# Mutating a nanobody against a bacterial serine/threonine kinase

The target is a non-specific serine/threonine protein kinase from an Armatimonadota bacterium, possibly just one domain of it: MDYQDDVVELRIPRKPEYVSVARLAVSGIAGRMDFSYDEVEDIKLAMGEACTSAMKDVAPEFAASPLTVRYEREAQRLTIEVINPGGARSTSKAPESLPPDEPISRLLMEVLMAEVDVFEDADRNLHVRMVKYASREDE

The starting binder is a 116-residue nanobody: EVQLVESGGGLVQAGGSLGLSCSASGLDLSRYAVGWYRQAPGKQREFVARILRSGRIDYADTVKGRFTISRDNAKNTVYLQMNSLKPEDTAVYYCSSIVGLTDIYWGQGTLVTVSS

Co-folded model of the target and the binder:
């Protein structure tokens, strides 16, 4: 019943050089799915942006905690989550603050991927979740 | 500016039901994941439920089957229907959303008290 054997989880140190390992993993997974070359490149770019963003401005108590990149493959969709301990920054006085414009990296991910969600899980880890659908349904 | 406002809290007997609302200004909730959290006196804030932009829903194990999260895009509002309430559900309930990639916004909270 549970499709956990279609799940790959990768833990990477918070160093930019390890984003290439995550790209290799997603290339291998997406390459076995019905994605075009350009779609695989879009997936790699979007995931890379999420990983790189997760490595910026890390609170010192989380600097040794690795990022988890979770890949979930289903028949017609690939879900990628970048899971970032301590990633959310609380806005302490939301009513007085004007929000910044959406950062370019989130906008880029939303252009490249069919779905983008950002949320905090029960353990206070920040998730950037992205979904790409295999091309047949988008045609 | 972004504001999230919870409402619907109150006193209810164990076994009863309560519906909470989270309304937003300055943010189109249909474009973001929205979560409900709660904080009981002397405890850390804990996750209750979340609805993603896609419509995917997650619940904490302690509330599965009793609570239902939903979204009304026309009213820019997210709801938490709480049924079969227990005294341990007593807490201040907060809604939240994350804007951009890191900035979490919280409402002011609404108190739910479940008497035995």
């Amino acid at each position: 019943m549970d499709y956990q054997d279609d799940v790959v989880e990768l833990r990477i140190p918070r160093k930019p050089e390890y984003v290439s390992v995550a790209r290799l993993a997603v290339s291998g997974i997406a390459g076995r799915m019905d994605f075009s070359y350009d779609e695989v490149e879009d997936i790699k770019l979007a995931m890379g942006e999420a990983c790189t963003s997760a490595m910026k401005d890390v609170a010192p108590e989380f600097a040794a905690s690795p990022l988890t990149v979770r890949y979930e493959r289903e028949a017609q969709r690939l879900t990628i989550e970048v899971i970032n301990p301590g990633g959310a920054r609380s806005t302490s006085k939301a009513p007085e603050s004007l929000p910044p414009d959406e950062p370019i990296s989130r906008l880029l991910m939303e252009v490249l991927m069919a779905e983008v969600d950002v949320f905090e899980d029960a353990d206070r880890n920040l998730h950037v979740r992205m979904v790409k659908y295999a091309s047949r349904e988008d045609e | 500016e972004v504001q999230l406002v919870e409402s619907g809290g109150g006193l209810v007997q164990a076994g009863g039901s309560l519906g909470l609302s989270c309304s937003a200004s300055g943010l189109d909730l249909s474009r973001y994941a929205v979560g409900w959290y709660r904080q009981a006196p002397g405890k850390q804030r804990e996750f209750v439920a979340r609805i993603l932009r896609s419509g995917r829903i997650d619940y904490a194990d302690t509330v599965k089957g009793r609570f239902t999260i939903s979204r009304d895009n026309a009213k820019n509002t997210v709801y938490l229907q709480m049924n079969s309430l227990k005294p341990e559900d007593t807490a201040v309930y907060y809604c939240s959303s994350i804007v951009g990639l890191t900035d979490i916004y919280w409402g002011q909270g609404t108190l739910v008290t479940v008497s035995s």

The site spans a helical face bearing target E102, R106, M109 and E110, a strand around D117 to E120, and a loop running from G87. The binder's CDR1 meets the helical face, CDR2 lies against the strand, and CDR3 reaches all three, pairing its backbone with the loop at target R89 and T91. Numbering is sequential along each chain and follows no antibody scheme.

All structures and binding effects here are computed, and none has been checked by experiment. Each step mutates the parent, meaning the best design so far.

## Step 1: I104Q

From what the model says, I104Q in CDR3 likely enhances binding by a wide margin. Isoleucine rests against target A88 and S90. Glutamine keeps the A88 contact and the backbone pairing with target R89 and T91, and adds a hydrogen bond to target E120. An amide probably suits the neighbouring carboxylate better than a hydrocarbon does. This variant becomes the parent.

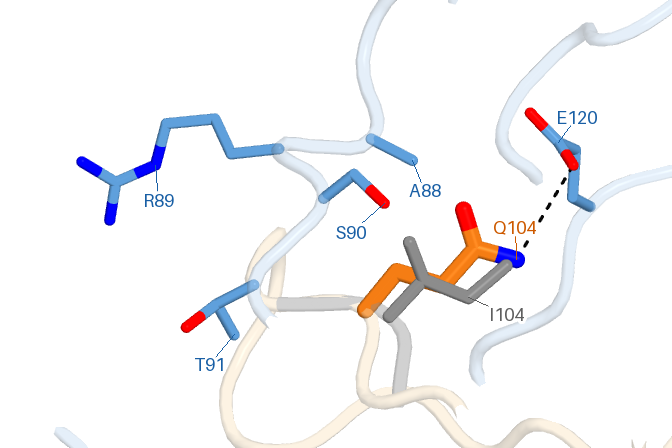
I104Q with target A88, R89, T91 and E120, showing the old side chain in gray, the new one in orange and target residues in blue. Throughout, dashed lines are the polar contacts of just the one model drawn; the text counts only contacts that most of the models share.

## Step 2: L101Y and Y105L

The sequence containing L101Y and Y105L, both in CDR3, is predicted to bind much more loosely. Binder L101 lies against target R106, M109 and V128. Tyrosine gives up R106 and reaches target S53 and the backbone of target A50, while leucine at 105 trades target T91 for A94. Binder Y32 and G100 also lose contacts with target E102. The larger ring at 101 may displace CDR3, but either mutation could be responsible. Neither is kept.

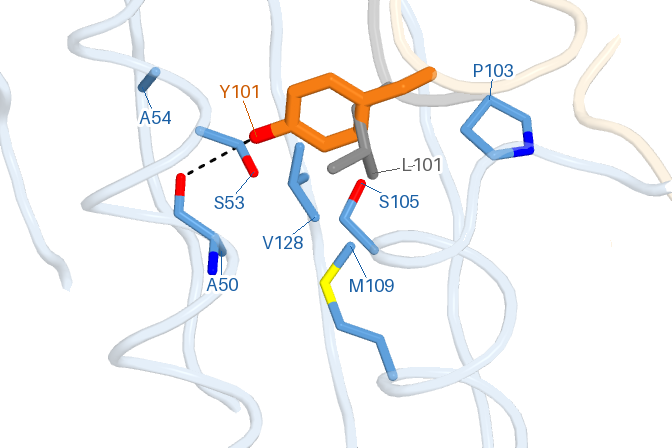
L101Y with target A50, S53, M109 and V128.

## Step 3: Q104L

The Q104L variant, built from the parent, is the weaker binder in the model. Leucine preserves the backbone pairing and the contact with target A88, but cannot hydrogen-bond to target E120. Binder L101 also slips off target V128. Together with the original isoleucine, this suggests that hydrocarbon serves position 104 less well than an amide. Q104 stays.

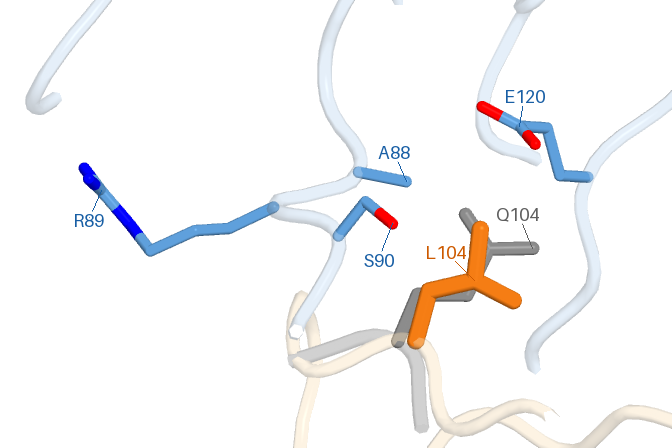
Q104L with target A88, R89, S90 and E120.

## Step 4: G100N

If G100N is made in CDR3, binding is expected to be poorer. The glycine backbone hydrogen-bonds to target E102 and R106, whereas asparagine only grazes target R106 and V118. Binder I98 loses its backbone bond to R106 too, although binder R31 gains one. A side chain here probably hinders the backbone's close approach to the helix, and the parent keeps glycine.

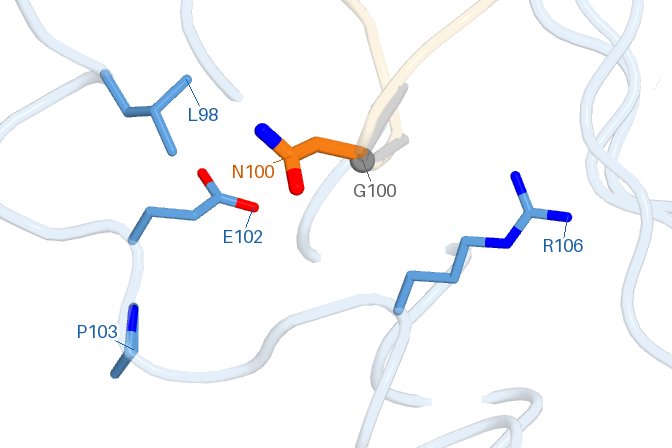
G100N with target L98, E102, P103 and R106.

## Step 5: G100Y

With G100Y, predicted affinity falls far below the parent's. The model cannot place the tyrosine reliably, so there are no new contacts to weigh against glycine's bonds to target E102 and R106. The larger loss with the larger residue is consistent with a shortage of room, or with a turn that needs glycine's flexibility. The mutation is dropped.

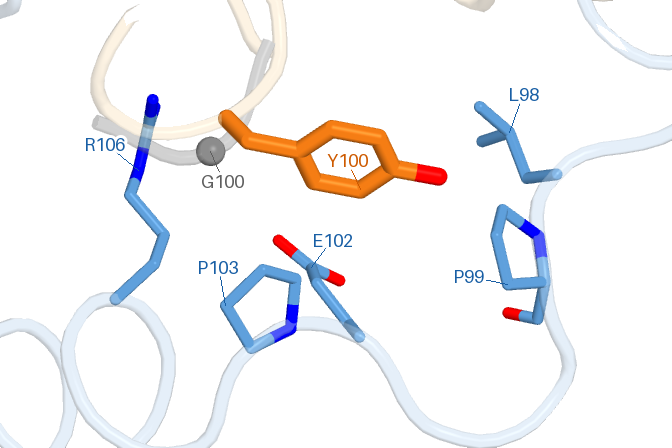
G100Y with target P99, E102, P103 and R106.

## Step 6: I98T and Y105L

The model indicates that I98T with Y105L, both in CDR3, likely diminishes binding. Binder I98 covers target V118, F119 and L126. The smaller, more polar threonine retains only V118 among these, along with the backbone bond to target R106. Leucine at 105 again moves from target T91 to A94. Reduced hydrophobic burial at 98 is a plausible cost, though it cannot be separated from Y105L. The parent is unchanged.

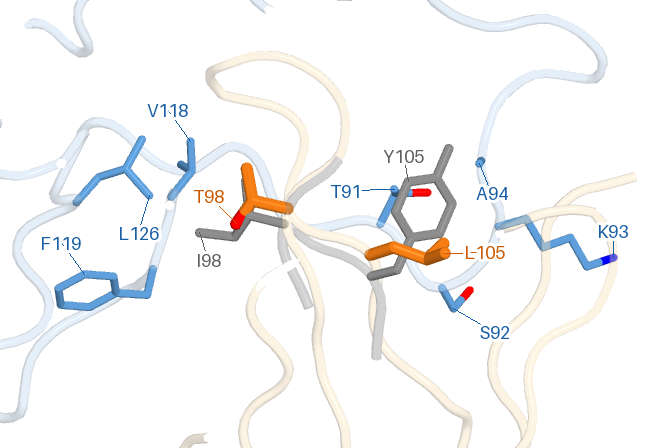
I98T and Y105L with target T91, A94, V118, F119 and L126.

## Step 7: Q104K

The sequence containing Q104K binds more loosely in the prediction. Lysine keeps the backbone pairing and replaces glutamine's hydrogen bond to target E120 with a salt bridge, so the contacts alone do not explain the loss. Stripping water from a charged group may cost more than the bridge returns. The neutral amide remains in the parent.

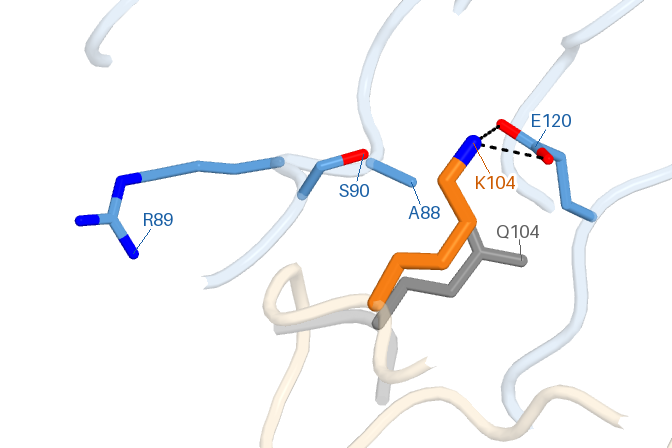
Q104K with target A88, R89, S90 and E120.

## Step 8: R53A and D103Y

The variant carrying R53A in CDR2 and D103Y in CDR3 is predicted to be a stronger binder than the parent. Binder R53, bridged to target E110 at the start, by now offers only a backbone bond to target D117, which alanine preserves. At 103, a salt bridge with target R89 gives way to a ring lying against target R89, L98, P99 and E102.

Target E102 changes partners, releasing binder Y32 and G100 and hydrogen-bonding to binder L101 and T102. The ring's broader contact is a plausible source of the gain, but neither mutation is tested alone. Both are carried forward.

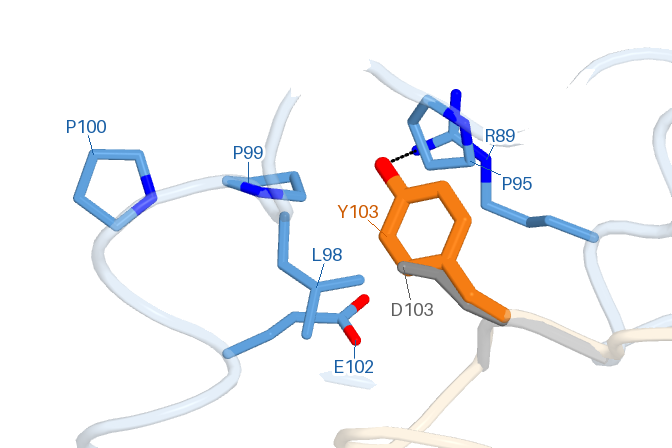
D103Y with target R89, L98, P99 and E102.

## Step 9: Y32E

If Y32E is made in CDR1, binding is likely to be much poorer. The parent's tyrosine leans on target R106. Glutamate might seem a natural partner for that arginine, but its modelled position is too uncertain to assign contacts. Loss of the ring, or repulsion from nearby target E102, could contribute. Y32 stays.

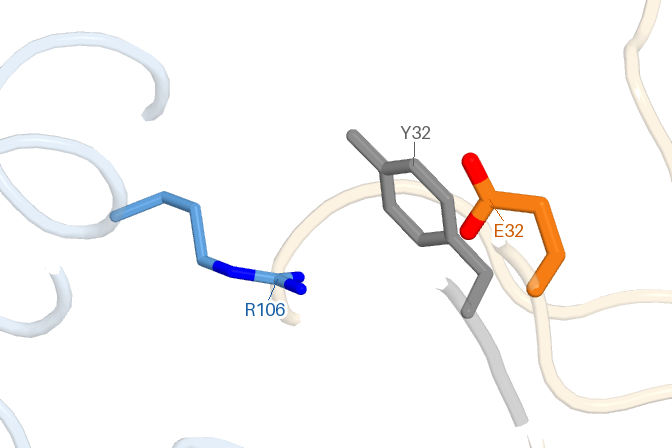
Y32E with target R106.

## Step 10: G26F

For G26F in CDR1, computed affinity improves over the parent. Glycine makes no consistent target contact, and phenylalanine merely brushes target P95. Elsewhere, binder V2 settles against P95 and binder L101 gains target E102 and V128, while binder I98, Y103 and Y105 each give up some packing. Any benefit is probably indirect, and these shifts do not clearly account for it. F26 joins the parent.

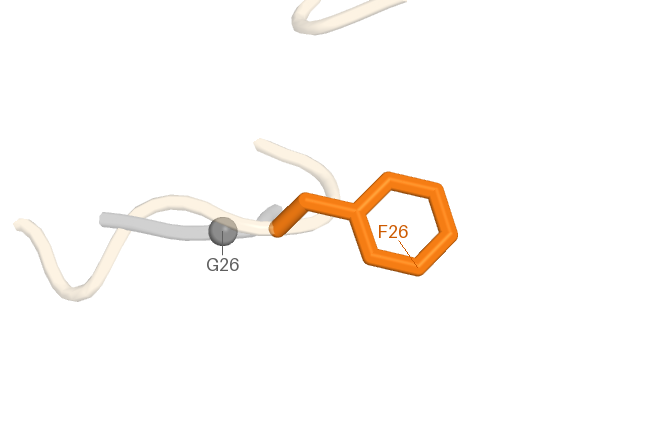
G26F, with no target residue near enough to be drawn.

## Step 11: T102N

According to the model, T102N in CDR3 likely diminishes binding sharply. Threonine fits against target G87, E102 and L126 and hydrogen-bonds to target R89 and E102. Asparagine retains only the backbone pairing with R89. Polarity alone is apparently insufficient here: threonine's compact branch seems to supply a hydroxyl and a packing surface just where each is needed. T102 is retained.

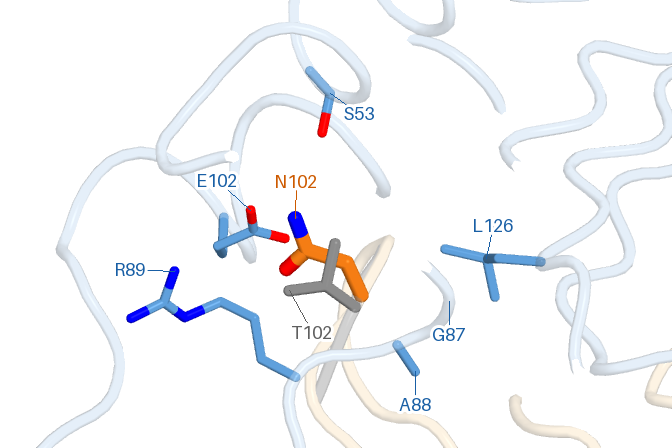
T102N with target G87, R89, E102 and L126.

## Step 12: Y32R

The sequence containing Y32R is expected to bind more loosely. Arginine forms a salt bridge with target E102, but brings a positive charge close to target R106, where tyrosine rested. Binder L101 also loses its backbone bond to E102. With oppositely charged target residues so near, either charge at 32 may meet repulsion, which would fit the glutamate result too. The parent keeps tyrosine.

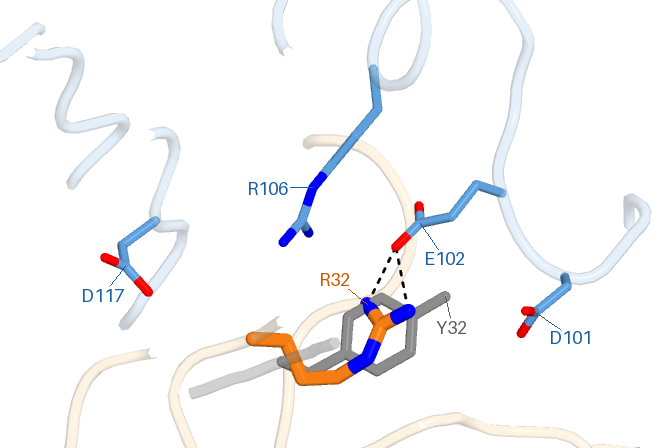
Y32R with target E102 and R106.

## Step 13: Y105P

Built from the parent, the Y105P variant is much the weaker binder by prediction. Tyrosine lies along target T91 and S92 and hydrogen-bonds to the backbone of target K93. Proline loses these contacts and only skims target A94 and P95. Its constrained backbone may also disturb the neighbouring pairing at binder Q104. The mutation is not kept.

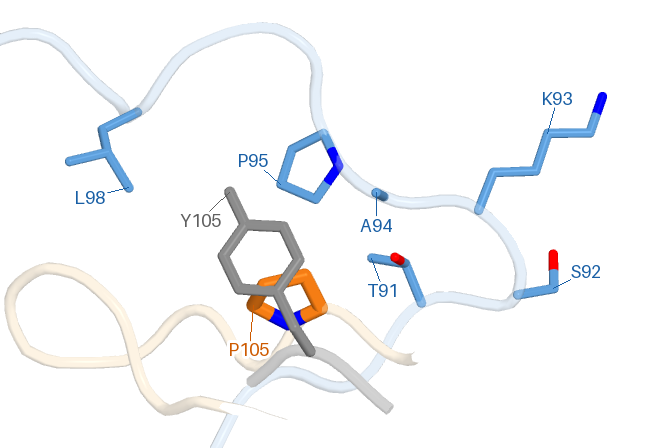
Y105P with target T91, S92, K93, A94 and P95.

## Step 14: R31F

If R31F is made in CDR1, predicted binding is far poorer. Arginine's salt bridge with target E110 disappears, and phenylalanine makes only glancing contact with target R106. Small packing gains in CDR3 come with losses at binder V2, S54 and L101. This part of the helix appears to favor a complementary charge over a hydrophobic ring, and R31 stays.

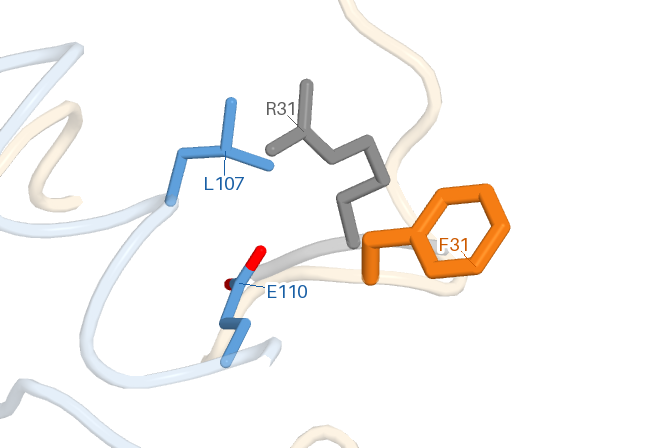
R31F with target L107 and E110.

## Step 15: Y105N

With Y105N, modelled affinity is lower than the parent's. Asparagine hardly reaches target T91 and A94, and tyrosine's bond to the target K93 backbone is gone. The loss is milder than with proline, perhaps because the backbone remains unconstrained, but both results suggest that tyrosine's reach along the loop matters. Y105 is retained.

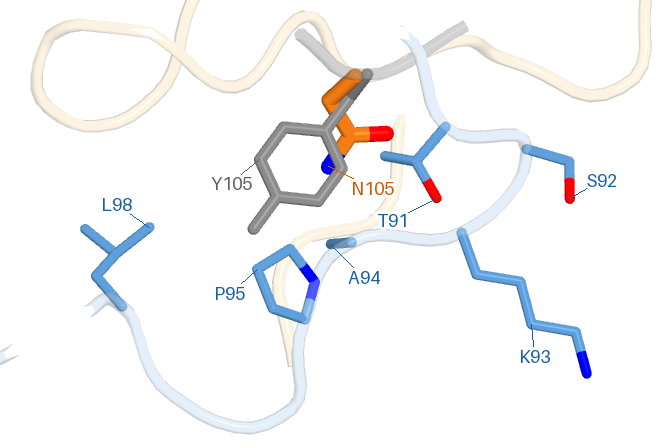
Y105N with target T91, S92, K93 and A94.

## Step 16: Y32W and L52V

From what the model says, Y32W in CDR1 with L52V in CDR2 likely weakens binding. Tryptophan still meets target R106, and valine still meets target D117 and F119. Elsewhere, binder I98 loses its backbone bond to R106 and binder L101 its packing against target E102, while other contacts appear. Nothing here clearly explains the loss or assigns it to one mutation. Neither is carried forward.

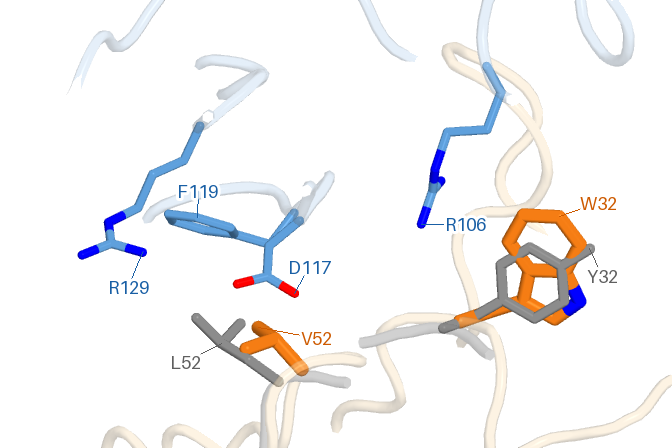
Y32W and L52V with target R106, D117 and F119.

## Step 17: D28I and Y103H

The sequence containing D28I in CDR1 and Y103H in CDR3 is predicted to bind far more loosely. Position 28 has no consistent target contact with either residue. Histidine at 103 touches target P99 and hydrogen-bonds to target E102, but gives up tyrosine's packing against target R89, T91 and L98. Binder L101 and T102 lose packing as well. The contacts point toward the smaller ring, although an indirect effect of D28I cannot be excluded. The parent stands.

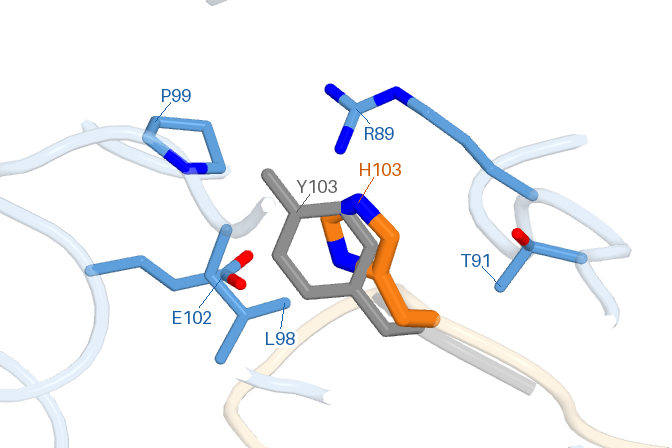
Y103H with target R89, T91, L98, P99 and E102.

## Final design: G26F, R53A, D103Y and I104Q

The best design overall comes from step 10. It is predicted to bind far better than the start, with moderate confidence in the modelled interface.

Its sequence is: EVQLVESGGGLVQAGGSLGLSCSASFLDLSRYAVGWYRQAPGKQREFVARILASGRIDYADTVKGRFTISRDNAKNTVYLQMNSLKPEDTAVYYCSSIVGLTYQYWGQGTLVTVSS

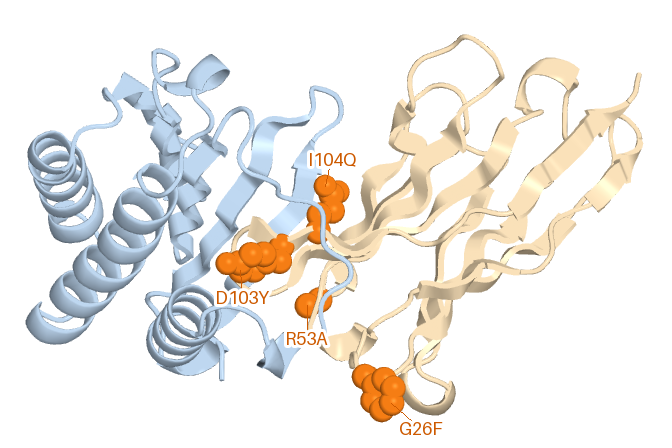
The final complex, with the target in pale blue, the binder in pale orange and the side chains that differ from the start as orange spheres.

## What this target wants from a binder

The predictions favor an interface centred on CDR3, with the backbone of binder residues 102 and 104 paired to the target loop at R89 and T91. They favor glycine at binder 100, close to target R106, and threonine at 102, combining packing with hydrogen bonds. Glutamine does best of the residues tried at 104, although its bond to target E120 does not persist in the final model. Tyrosine at 105 follows the target loop.

Outside CDR3, the predictions favor arginine at binder 31 opposite target E110, tyrosine at 32 against target R106, and phenylalanine at 26 for less clear reasons. Support for hydrophobic I98, L101 and L52, for the ring of Y103 and for A53 is less direct, since these binder positions change only in pairs.

The changes to avoid, on these predictions, are a side chain at binder 100, a charge at 32, loss of the charge at 31, asparagine at 102, a hydrocarbon or lysine at 104, and a short residue or proline at 105. New salt bridges at 32 and 104 both accompany weaker predicted binding, so the models appear to favor close fit and preserved backbone hydrogen bonds over added charge.